The starting design was a 70-residue minibinder, two helices joined by a long loop, set against an ArsR family transcriptional regulator from Sulfobacillus.

Target sequence: MTTEEVSILFKALSDQTRLRMVTLLSRREYCNCEFVSIFGISQPAISRHIARLKEARLIHERRPGQWIYYSLNPSTWDRLPSFSQILEDLGQHDAVILRTVDQAPGCPVPDHERH

Starting binder: SDREEDIIFARLFLEFLDYLEDKGRRIQRGEIPPDEDSPGAGEGQIPAEMDEMIATLKILSRKALKKLQQ

A model of the two together, with the target as the first chain:
């Protein structure tokens, strides 16, 4: 990775909410309304955090239906094996925390996934 | 990636976590305003379980750095 790429990554992670988002995403995919529920800030604020993470190529999105889901971008994280391991170890050490947050009330569930 | 790149990134990340922790504290105390790139800062409620996540990341980062430099 170049020095410029590293600087872009750190700027994207210079916010505790975005750092927490990335840590949650190391466990599973989330949609933006799940993040609204978890962090208790407005949907436009969450959308701007997502935009910053996308600009840094830290996350990907997929649109299997009408909802957008976010996940870690493997092309970025596979180049940083020690950092990926730190996030994985965090998930194991804070499993109670992540399970609790992961079980918080989420978005209105997309009905097409229930059938 | 090669081991040297990993060591450099881990060192920079650890320094960045210190910076982030201090910045967050100053924003919470009203000593500096939130960045424009930090929408909703000081709003909402962070679950108590997540408050220590940054401190845990610092511990894990130090361990990873130590292993890489041996």
């Amino acid at each position: 990775m170049t020095t410029e790429e590293v600087s872009i990554l750190f700027k994207a992670l210079s916010d505790q909410t975005r750092l927490r988002m990335v840590t949650l995403l190391s466990r599973r995919e989330y949609c933006n309304c799940e993040f609204v529920s978890i962090f208790g800030i407005s949907q436009p604020a969450i959308s701007r955090h997502i935009a910053r993470l996308k600009e840094a190529r830290l996350i990907h999105e997929r649109r299997p239906g009408q909802w957008i889901y976010y996940s870690l971008n493997p092309s970025t994280w596979d180049r940083l094996p020690s950092f990926s391991q730190i996030l994985e170890d965090l998930g194991q050490h804070d499993a109670v925390i992540l399970r609790t947050v992961d079980q918080a009330p989420g978005c209105p569930v997309p009905d097409h996934e229930r059938h | 990636s090669d081991r040297e790149e990993d060591i450099i990134f881990a060192r920079l990340f650890l320094e960045f976590l210190d910076y982030l922790e201090d910045k967050g504290r100053r924003i919470q105390r009203g000593e500096i305003p939130p960045d424009e790139d930090s929408p909703g800062a000081g709003e909402g409620q962070i679950p108590a379980e997540m408050d220590e996540m940054i401190a845990t990341l610092k511990i894990l980062s130090r361990k990873a750095l130590k292993k890489l430099q041996q």

The binder's first helix lay across target Val6, Phe10 and Ser14 and the stretch from Leu80 to Phe83. Its second helix covered target Leu19, Arg20, Ile86, Asp89 and Leu90, while its loop reached polar target residues including Asp15, Arg18 and Arg52. Every structure and binding effect described here was computed, not measured.

## Round 1: p.Leu57Gln

Binder Leu57, on the second helix, rested against target Leu19 and Leu90. For p.Leu57Gln, the predicted binding verdict was strongly unfavorable relative to the start. The variant could not be placed reliably on the target, plausibly because a polar amide suited the space between those leucines poorly.

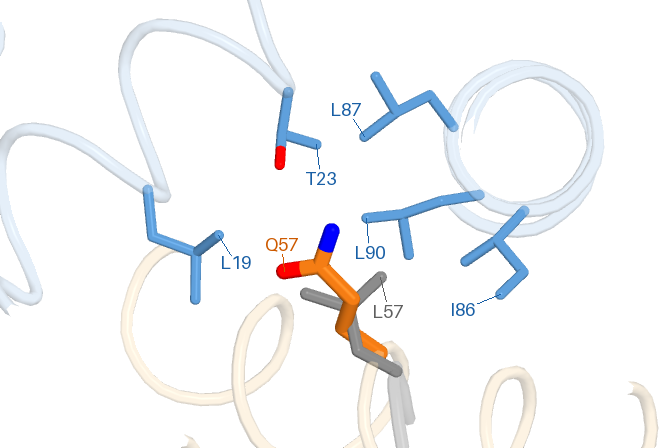
The p.Leu57Gln site, with the old side chain gray, the new one orange, and target Leu19, Thr23, Ile86, Leu87 and Leu90 blue. Only one of the repeated predictions is pictured each time, with dashes for its possible hydrogen bonds; the text goes by what most predictions agree on, which may be fewer bonds.

## Round 2: p.Phe9Leu

On the first helix, binder Phe9 touched target Val6, Phe10, Leu80 and Phe83. Under p.Phe9Leu, predicted binding was essentially preserved. Leucine kept only Val6 and Phe83, suggesting that a smaller hydrophobic group sufficed here. The starting design remained the current lead.

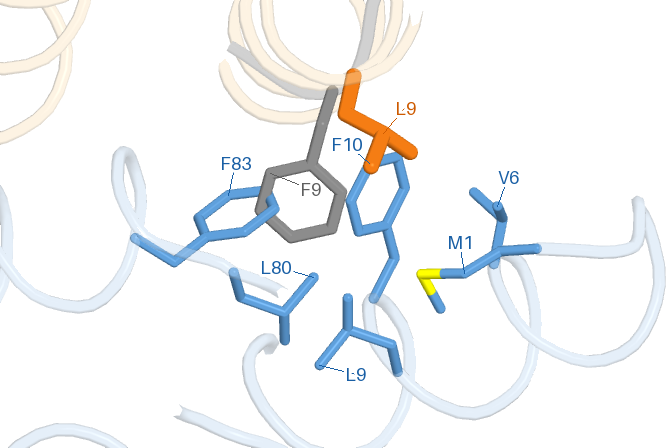
The p.Phe9Leu edit among target Val6, Phe10, Leu80 and Phe83.

## Round 3: p.Asp2Gln

Binder Asp2, at the beginning of the first helix, had no lasting partner on the target. In the model, p.Asp2Gln rendered the binder more potent. Glutamine hydrogen-bonded to the backbone of target Arg79 and leaned on Pro81, probably because it is longer than aspartate and can donate a hydrogen bond. This variant became the current lead.

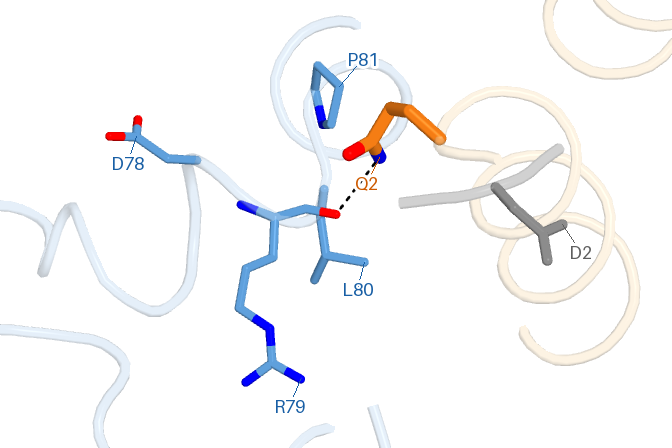
The p.Asp2Gln edit beside target Arg79 and Pro81.

## Round 4: p.Ile46Asn

In the current lead, loop residue Ile46 lay against target Val96. When evaluated, p.Ile46Asn helped predicted binding greatly, and it was carried forward with p.Asp2Gln.

The asparagine itself only grazed target Gln16, but contacts changed elsewhere in the loop. Binder Glu36 gained a salt bridge to target Arg52. Binder Asp37 traded its backbone hydrogen bond to target Arg18 for one to Ser14, and its packing against Arg52 for packing against Lys11. Binder Ser38 released target Asp15. The benefit may therefore have come from the loop settling differently.

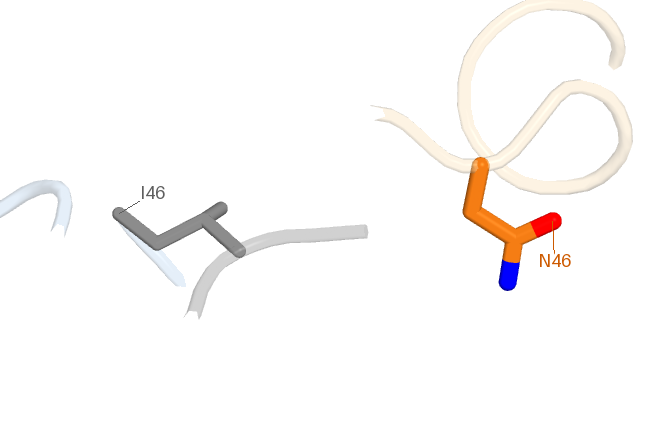
The p.Ile46Asn edit, with the old binder laid onto the new pose and no target residue near enough to draw.

## Round 5: p.Asp6Phe

Binder Asp6, on the first helix, sat against target Pro81 and Ser82 and hydrogen-bonded to the serine. With p.Asp6Phe, modelled engagement of the target waned, and the edit was dropped. The ring touched target Ser82 and Phe83, but the serine hydrogen bond disappeared, as did the one from binder Gln2 to target Arg79. Added hydrophobic surface apparently could not repay those losses.

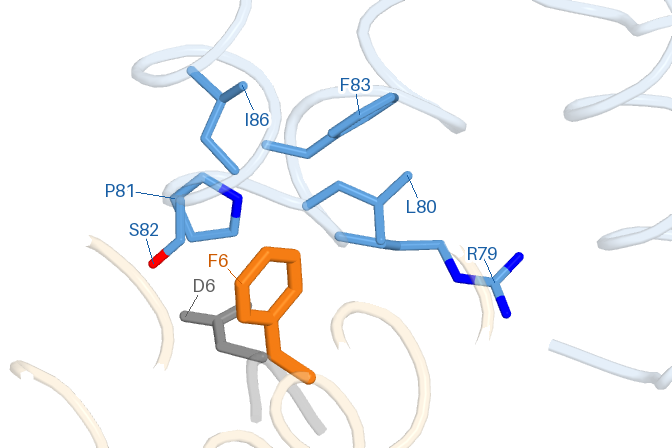
The p.Asp6Phe edit near target Pro81, Ser82 and Phe83.

## Round 6: p.Leu60Pro

Binder Leu60 met target Asp89 and Leu90 from the second helix. Predicted binding after p.Leu60Pro was far weaker, so leucine stayed. No dependable pose emerged. Proline lacks the backbone amide hydrogen that a helix uses, and it probably distorted this one besides removing the leucine's packing.

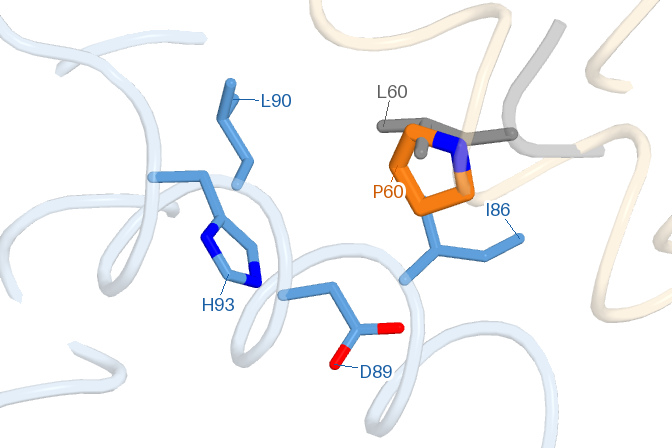
The p.Leu60Pro edit opposite target Ile86, Asp89, Leu90 and His93.

## Round 7: p.Leu57His

This edit put histidine where binder Leu57 contacted target Leu19 and Leu90. The computed verdict on binding was strongly unfavorable, and the current lead stood. The complex was too uncertain to read contacts from, but a flat, polar ring seemed a poor match for these aliphatic neighbors.

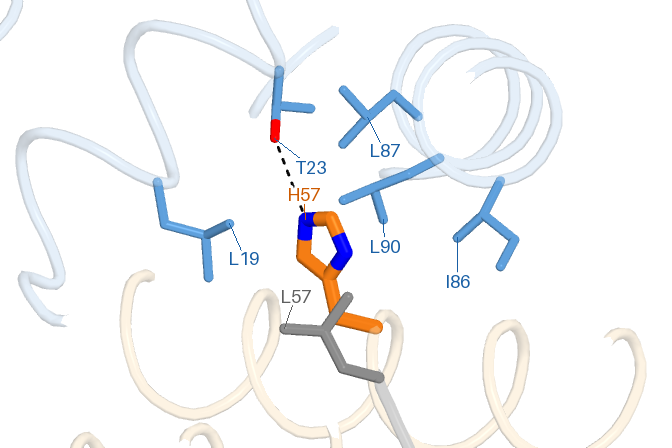
The p.Leu57His edit with target Leu19, Leu87 and Leu90.

## Round 8: p.Glu49Gln

Early in the second helix, binder Glu49 hydrogen-bonded to target Gln16 and formed a salt bridge with Arg20. Modelled binding under p.Glu49Gln was roughly preserved. Glutamine retained the hydrogen bond and lost the salt bridge, which suggested that the charge pair contributed little overall. The edit was not adopted.

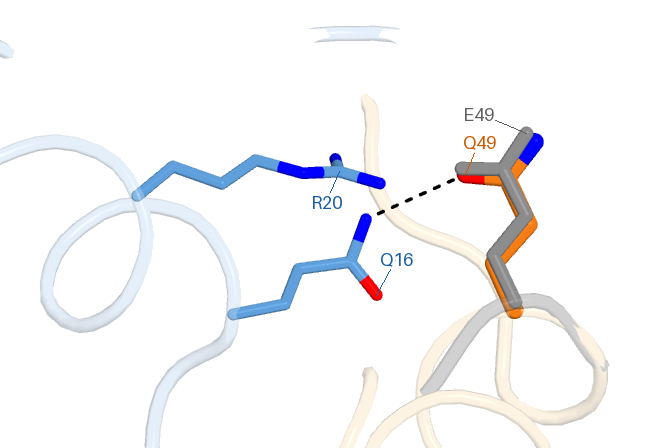
The p.Glu49Gln edit beside target Gln16 and Arg20.

## Round 9: p.Phe13Ser

Binder Phe13, on the first helix, formed an aromatic cluster with target Phe10 and Phe83. The p.Phe13Ser edit was predicted to render the binder far less potent, and was discarded. Serine still touched target Phe10 but no longer reached Phe83, and several polar contacts around the binder's loop were exchanged. The gap left by the ring was the likeliest cause.

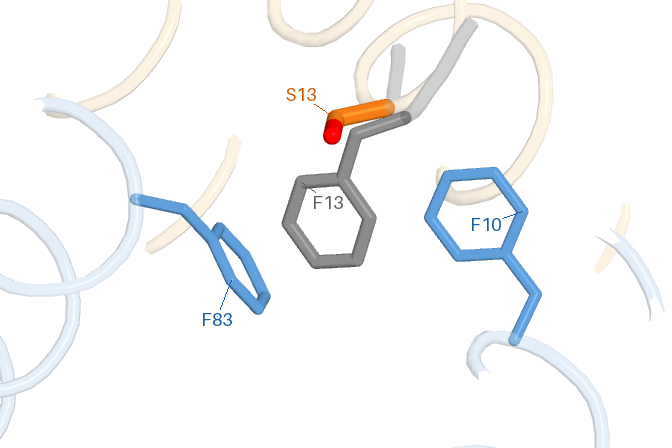
The p.Phe13Ser edit facing target Phe10 and Phe83.

## Round 10: p.Met50Asn

Binder Met50, on the second helix, lay against target Gln16 and made a backbone hydrogen bond to it. On evaluation, p.Met50Asn neither helped nor hurt predicted binding appreciably. Asparagine stayed against Gln16 and hydrogen-bonded to target Arg20 instead. Elsewhere, binder Phe16 gained target Leu13, while binder Glu49 lost its bond to Gln16. Such exchanges seemingly balanced out, and the current lead kept methionine.

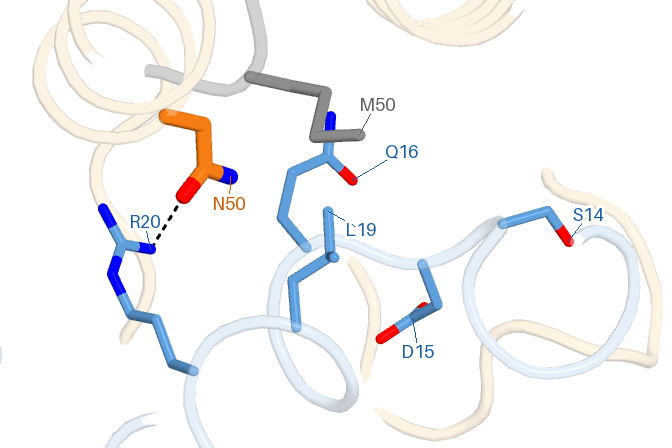
The p.Met50Asn edit near target Gln16, Leu19 and Arg20.

## Round 11: p.Phe13Ala

Here alanine replaced binder Phe13, which bridged target Phe10 and Phe83. Predicted engagement by the p.Phe13Ala variant waned sharply, and it was set aside. Like serine, alanine held only Phe10, and binder Asp37 again lost its backbone bond to target Ser14. Since polar and nonpolar small residues both fared badly, lost reach seemed to matter more than polarity.

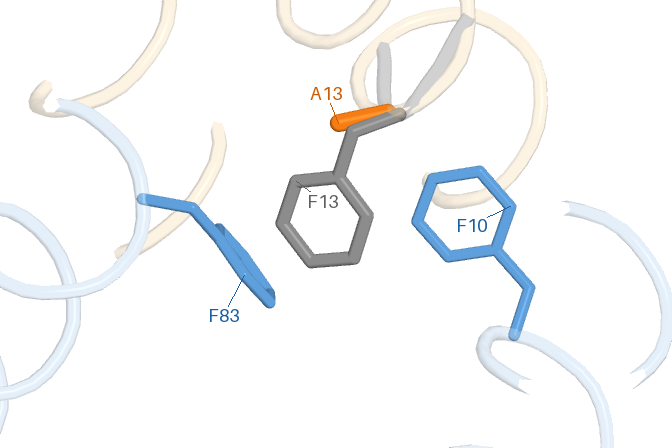
The p.Phe13Ala edit with target Phe10 and Phe83.

## Round 12: p.Leu12Lys

Binder Leu12, on the first helix, touched only target Phe10. Computed binding after p.Leu12Lys was about the same, leaving the current lead unchanged. Lysine maintained that contact, presumably through its methylene groups while its charge stayed in solvent.

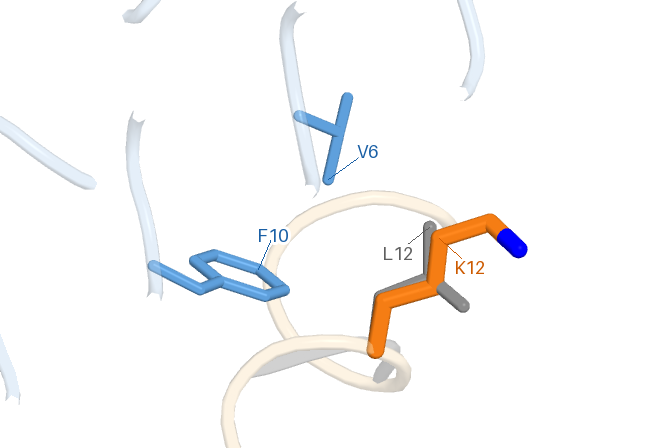
The p.Leu12Lys edit alongside target Val6 and Phe10.

## Round 13: p.Phe13His

Histidine took the place of binder Phe13 against target Phe10 and Phe83. For p.Phe13His, the predicted binding verdict was neutral. The imidazole reached both target rings, although binder Asp6 lost its hydrogen bond to target Ser82 and binder Met50 picked up target Ser14 and Asp15. Set beside serine and alanine, this suggested that a ring extending to Phe83 was enough, even a polar one. The current lead retained phenylalanine.

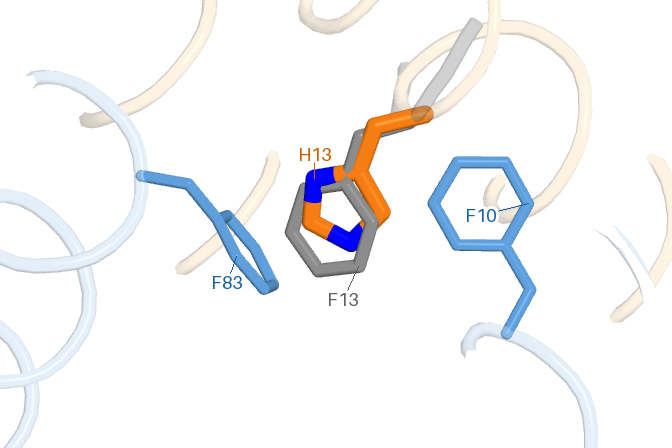
The p.Phe13His edit next to target Phe10 and Phe83.

## Round 14: p.Glu43Met

In the binder's loop, Glu43 rested on target Ile41 and hydrogen-bonded to both the backbone and side chain of Ser42. Under p.Glu43Met, predicted binding was impaired, so glutamate stayed. Methionine merely brushed Ile41, and its thioether was probably a poor substitute for the carboxylate that had held the serine.

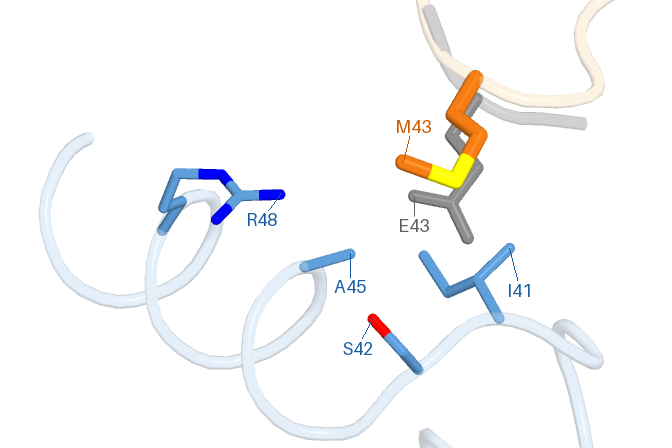
The p.Glu43Met edit by target Ile41 and Ser42.

## Round 15: p.Leu57Gly

This edit exchanged binder Leu57, the partner of target Leu19 and Leu90, for glycine. In the prediction, p.Leu57Gly rendered the binder much less potent, and it was not kept. No trustworthy arrangement of the complex was found. Glycine likely both emptied a hydrophobic site and loosened the helix.

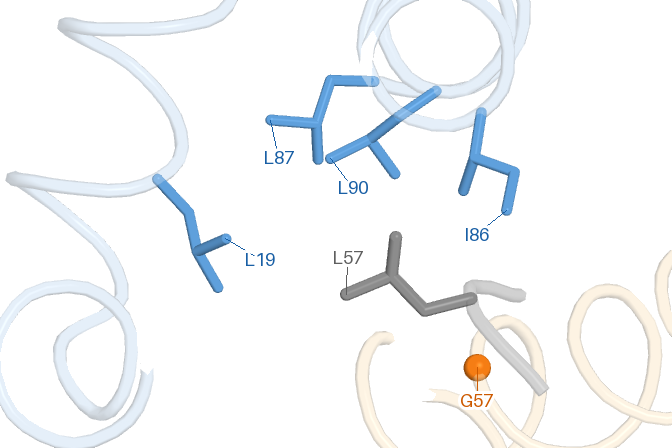
The p.Leu57Gly variant laid onto the earlier design's pose, with target Leu19, Ile86, Leu87 and Leu90.

## Round 16: p.Gln45Ile

From the loop, binder Gln45 hydrogen-bonded to target Asp15 and Thr17 and lay along Gln16. When evaluated, p.Gln45Ile hurt modelled binding and was left behind. Isoleucine only skimmed target Thr17 and Arg20, and the binder moved, giving up the contacts that its Glu36 and Asp37 had gained in round 4. The glutamine's amide had probably helped hold the loop in register.

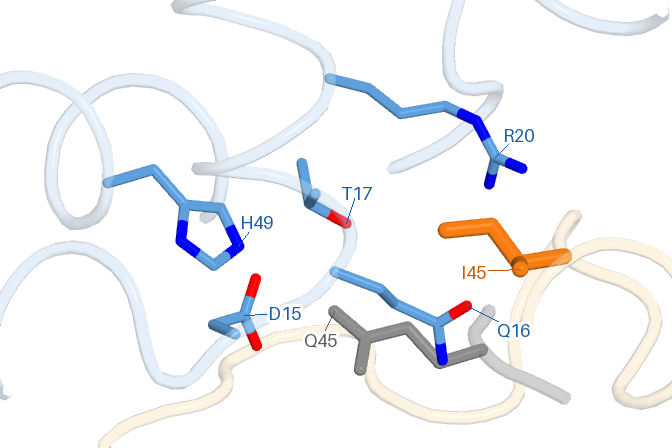
The p.Gln45Ile edit near target Asp15, Gln16, Thr17 and Arg20.

## Round 17: p.Met53Trp

Binder Met53, on the second helix, nestled among target Gln16, Leu19, Arg20 and Leu90. With p.Met53Trp, computed engagement waned steeply, and the current lead stood. Tryptophan kept all those neighbors and even hydrogen-bonded to target Asp94, so its own contacts did not explain the result. Its bulk may have disturbed the surroundings, since binder Gln45 lost its packing against target Gln16 and binder Glu49 lost its hydrogen bond there.

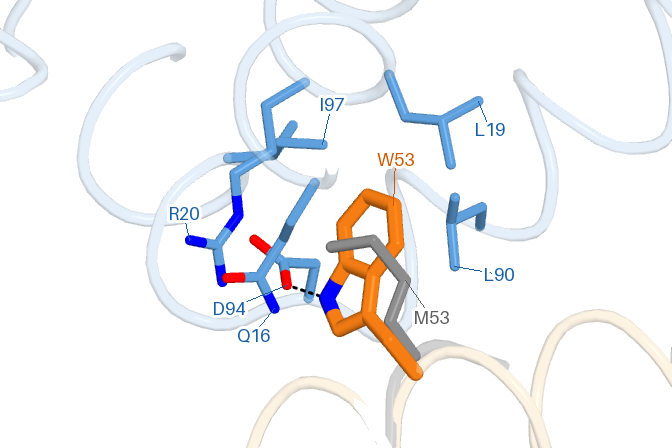
The p.Met53Trp edit among target Gln16, Leu19, Arg20, Leu90 and Asp94.

## Round 18: p.Phe16Leu

Binder Phe16, on the first helix, covered target Phe10 and Ser14. Predicted binding after p.Phe16Leu was weaker, and the edit was rejected. Leucine kept both partners and added target Leu13, but the binder repositioned, separating its Glu36 from target Arg52 and its Asp37 from target Lys11. The larger ring may have supported a seating that suited the loop.

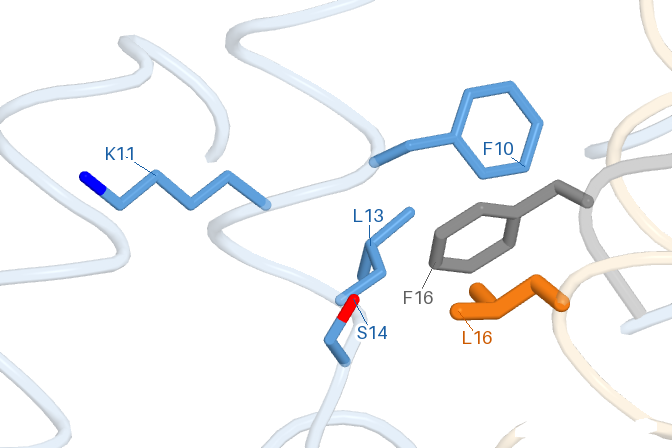
The p.Phe16Leu edit beside target Phe10, Lys11, Leu13 and Ser14.

## Round 19: p.Leu57Trp

Tryptophan replaced binder Leu57 where it met target Leu19 and Leu90. For p.Leu57Trp, the modelled binding verdict was strongly unfavorable, and leucine remained. The indole additionally reached target Phe83 and Leu87, but the binder was displaced and its loop lost contacts with target Lys11, Ser14 and Arg52. Taken with glutamine, histidine and glycine, this implied that the site required the size and shape of leucine as well as its hydrophobicity.

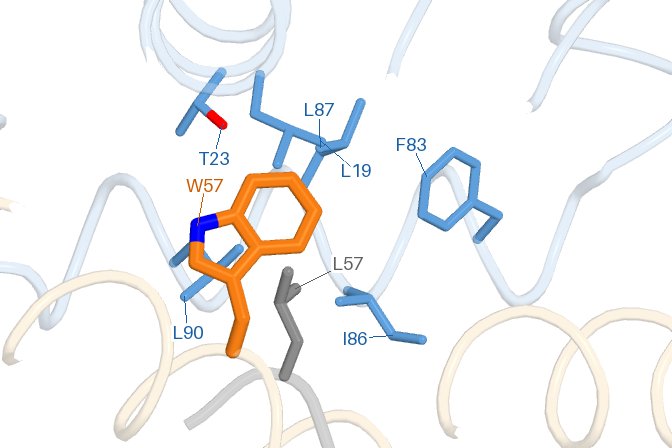
The p.Leu57Trp edit among target Leu19, Phe83, Leu87 and Leu90.

## The best design and the target's preferences

The best design overall was the round 4 variant, carrying p.Asp2Gln and p.Ile46Asn. It was predicted to bind far better than the start, with a confidently modelled interface.

Final binder: SQREEDIIFARLFLEFLDYLEDKGRRIQRGEIPPDEDSPGAGEGQNPAEMDEMIATLKILSRKALKKLQQ

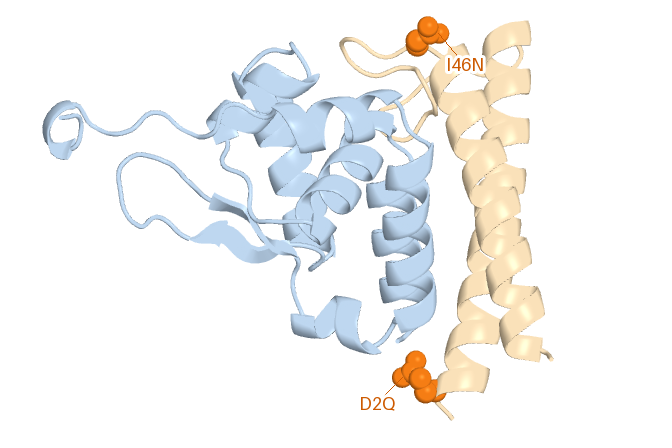
The whole final complex, target pale blue and binder pale orange, with the side chains from p.Asp2Gln and p.Ile46Asn as orange spheres.

The predictions favored a closely fitted hydrophobic core. On the binder's second helix, that meant leucine at position 57 against target Leu19 and Leu90, flanked by flexible Met53 and helix-compatible Leu60. On the first helix, it meant phenylalanine or histidine at position 13, spanning target Phe10 and Phe83, and phenylalanine at 16. Binder positions 9, 12, 49 and 50 each tolerated the one substitution tried.

Around that core, the predictions favored polar side chains: binder Gln2 at the backbone of target Arg79, binder Asp6 at target Ser82, binder Glu43 at target Ser42, and binder Gln45 at target Asp15 and Thr17. Asparagine was much preferred to isoleucine at binder position 46, apparently through its effect on the loop. The changes to avoid in the binder were hydrophobic replacements at 6, 43 and 45, small residues at 13, polar residues or glycine at 57, proline at 60, and tryptophan at 53 or 57, where touching more of the target still gave much weaker predicted binding.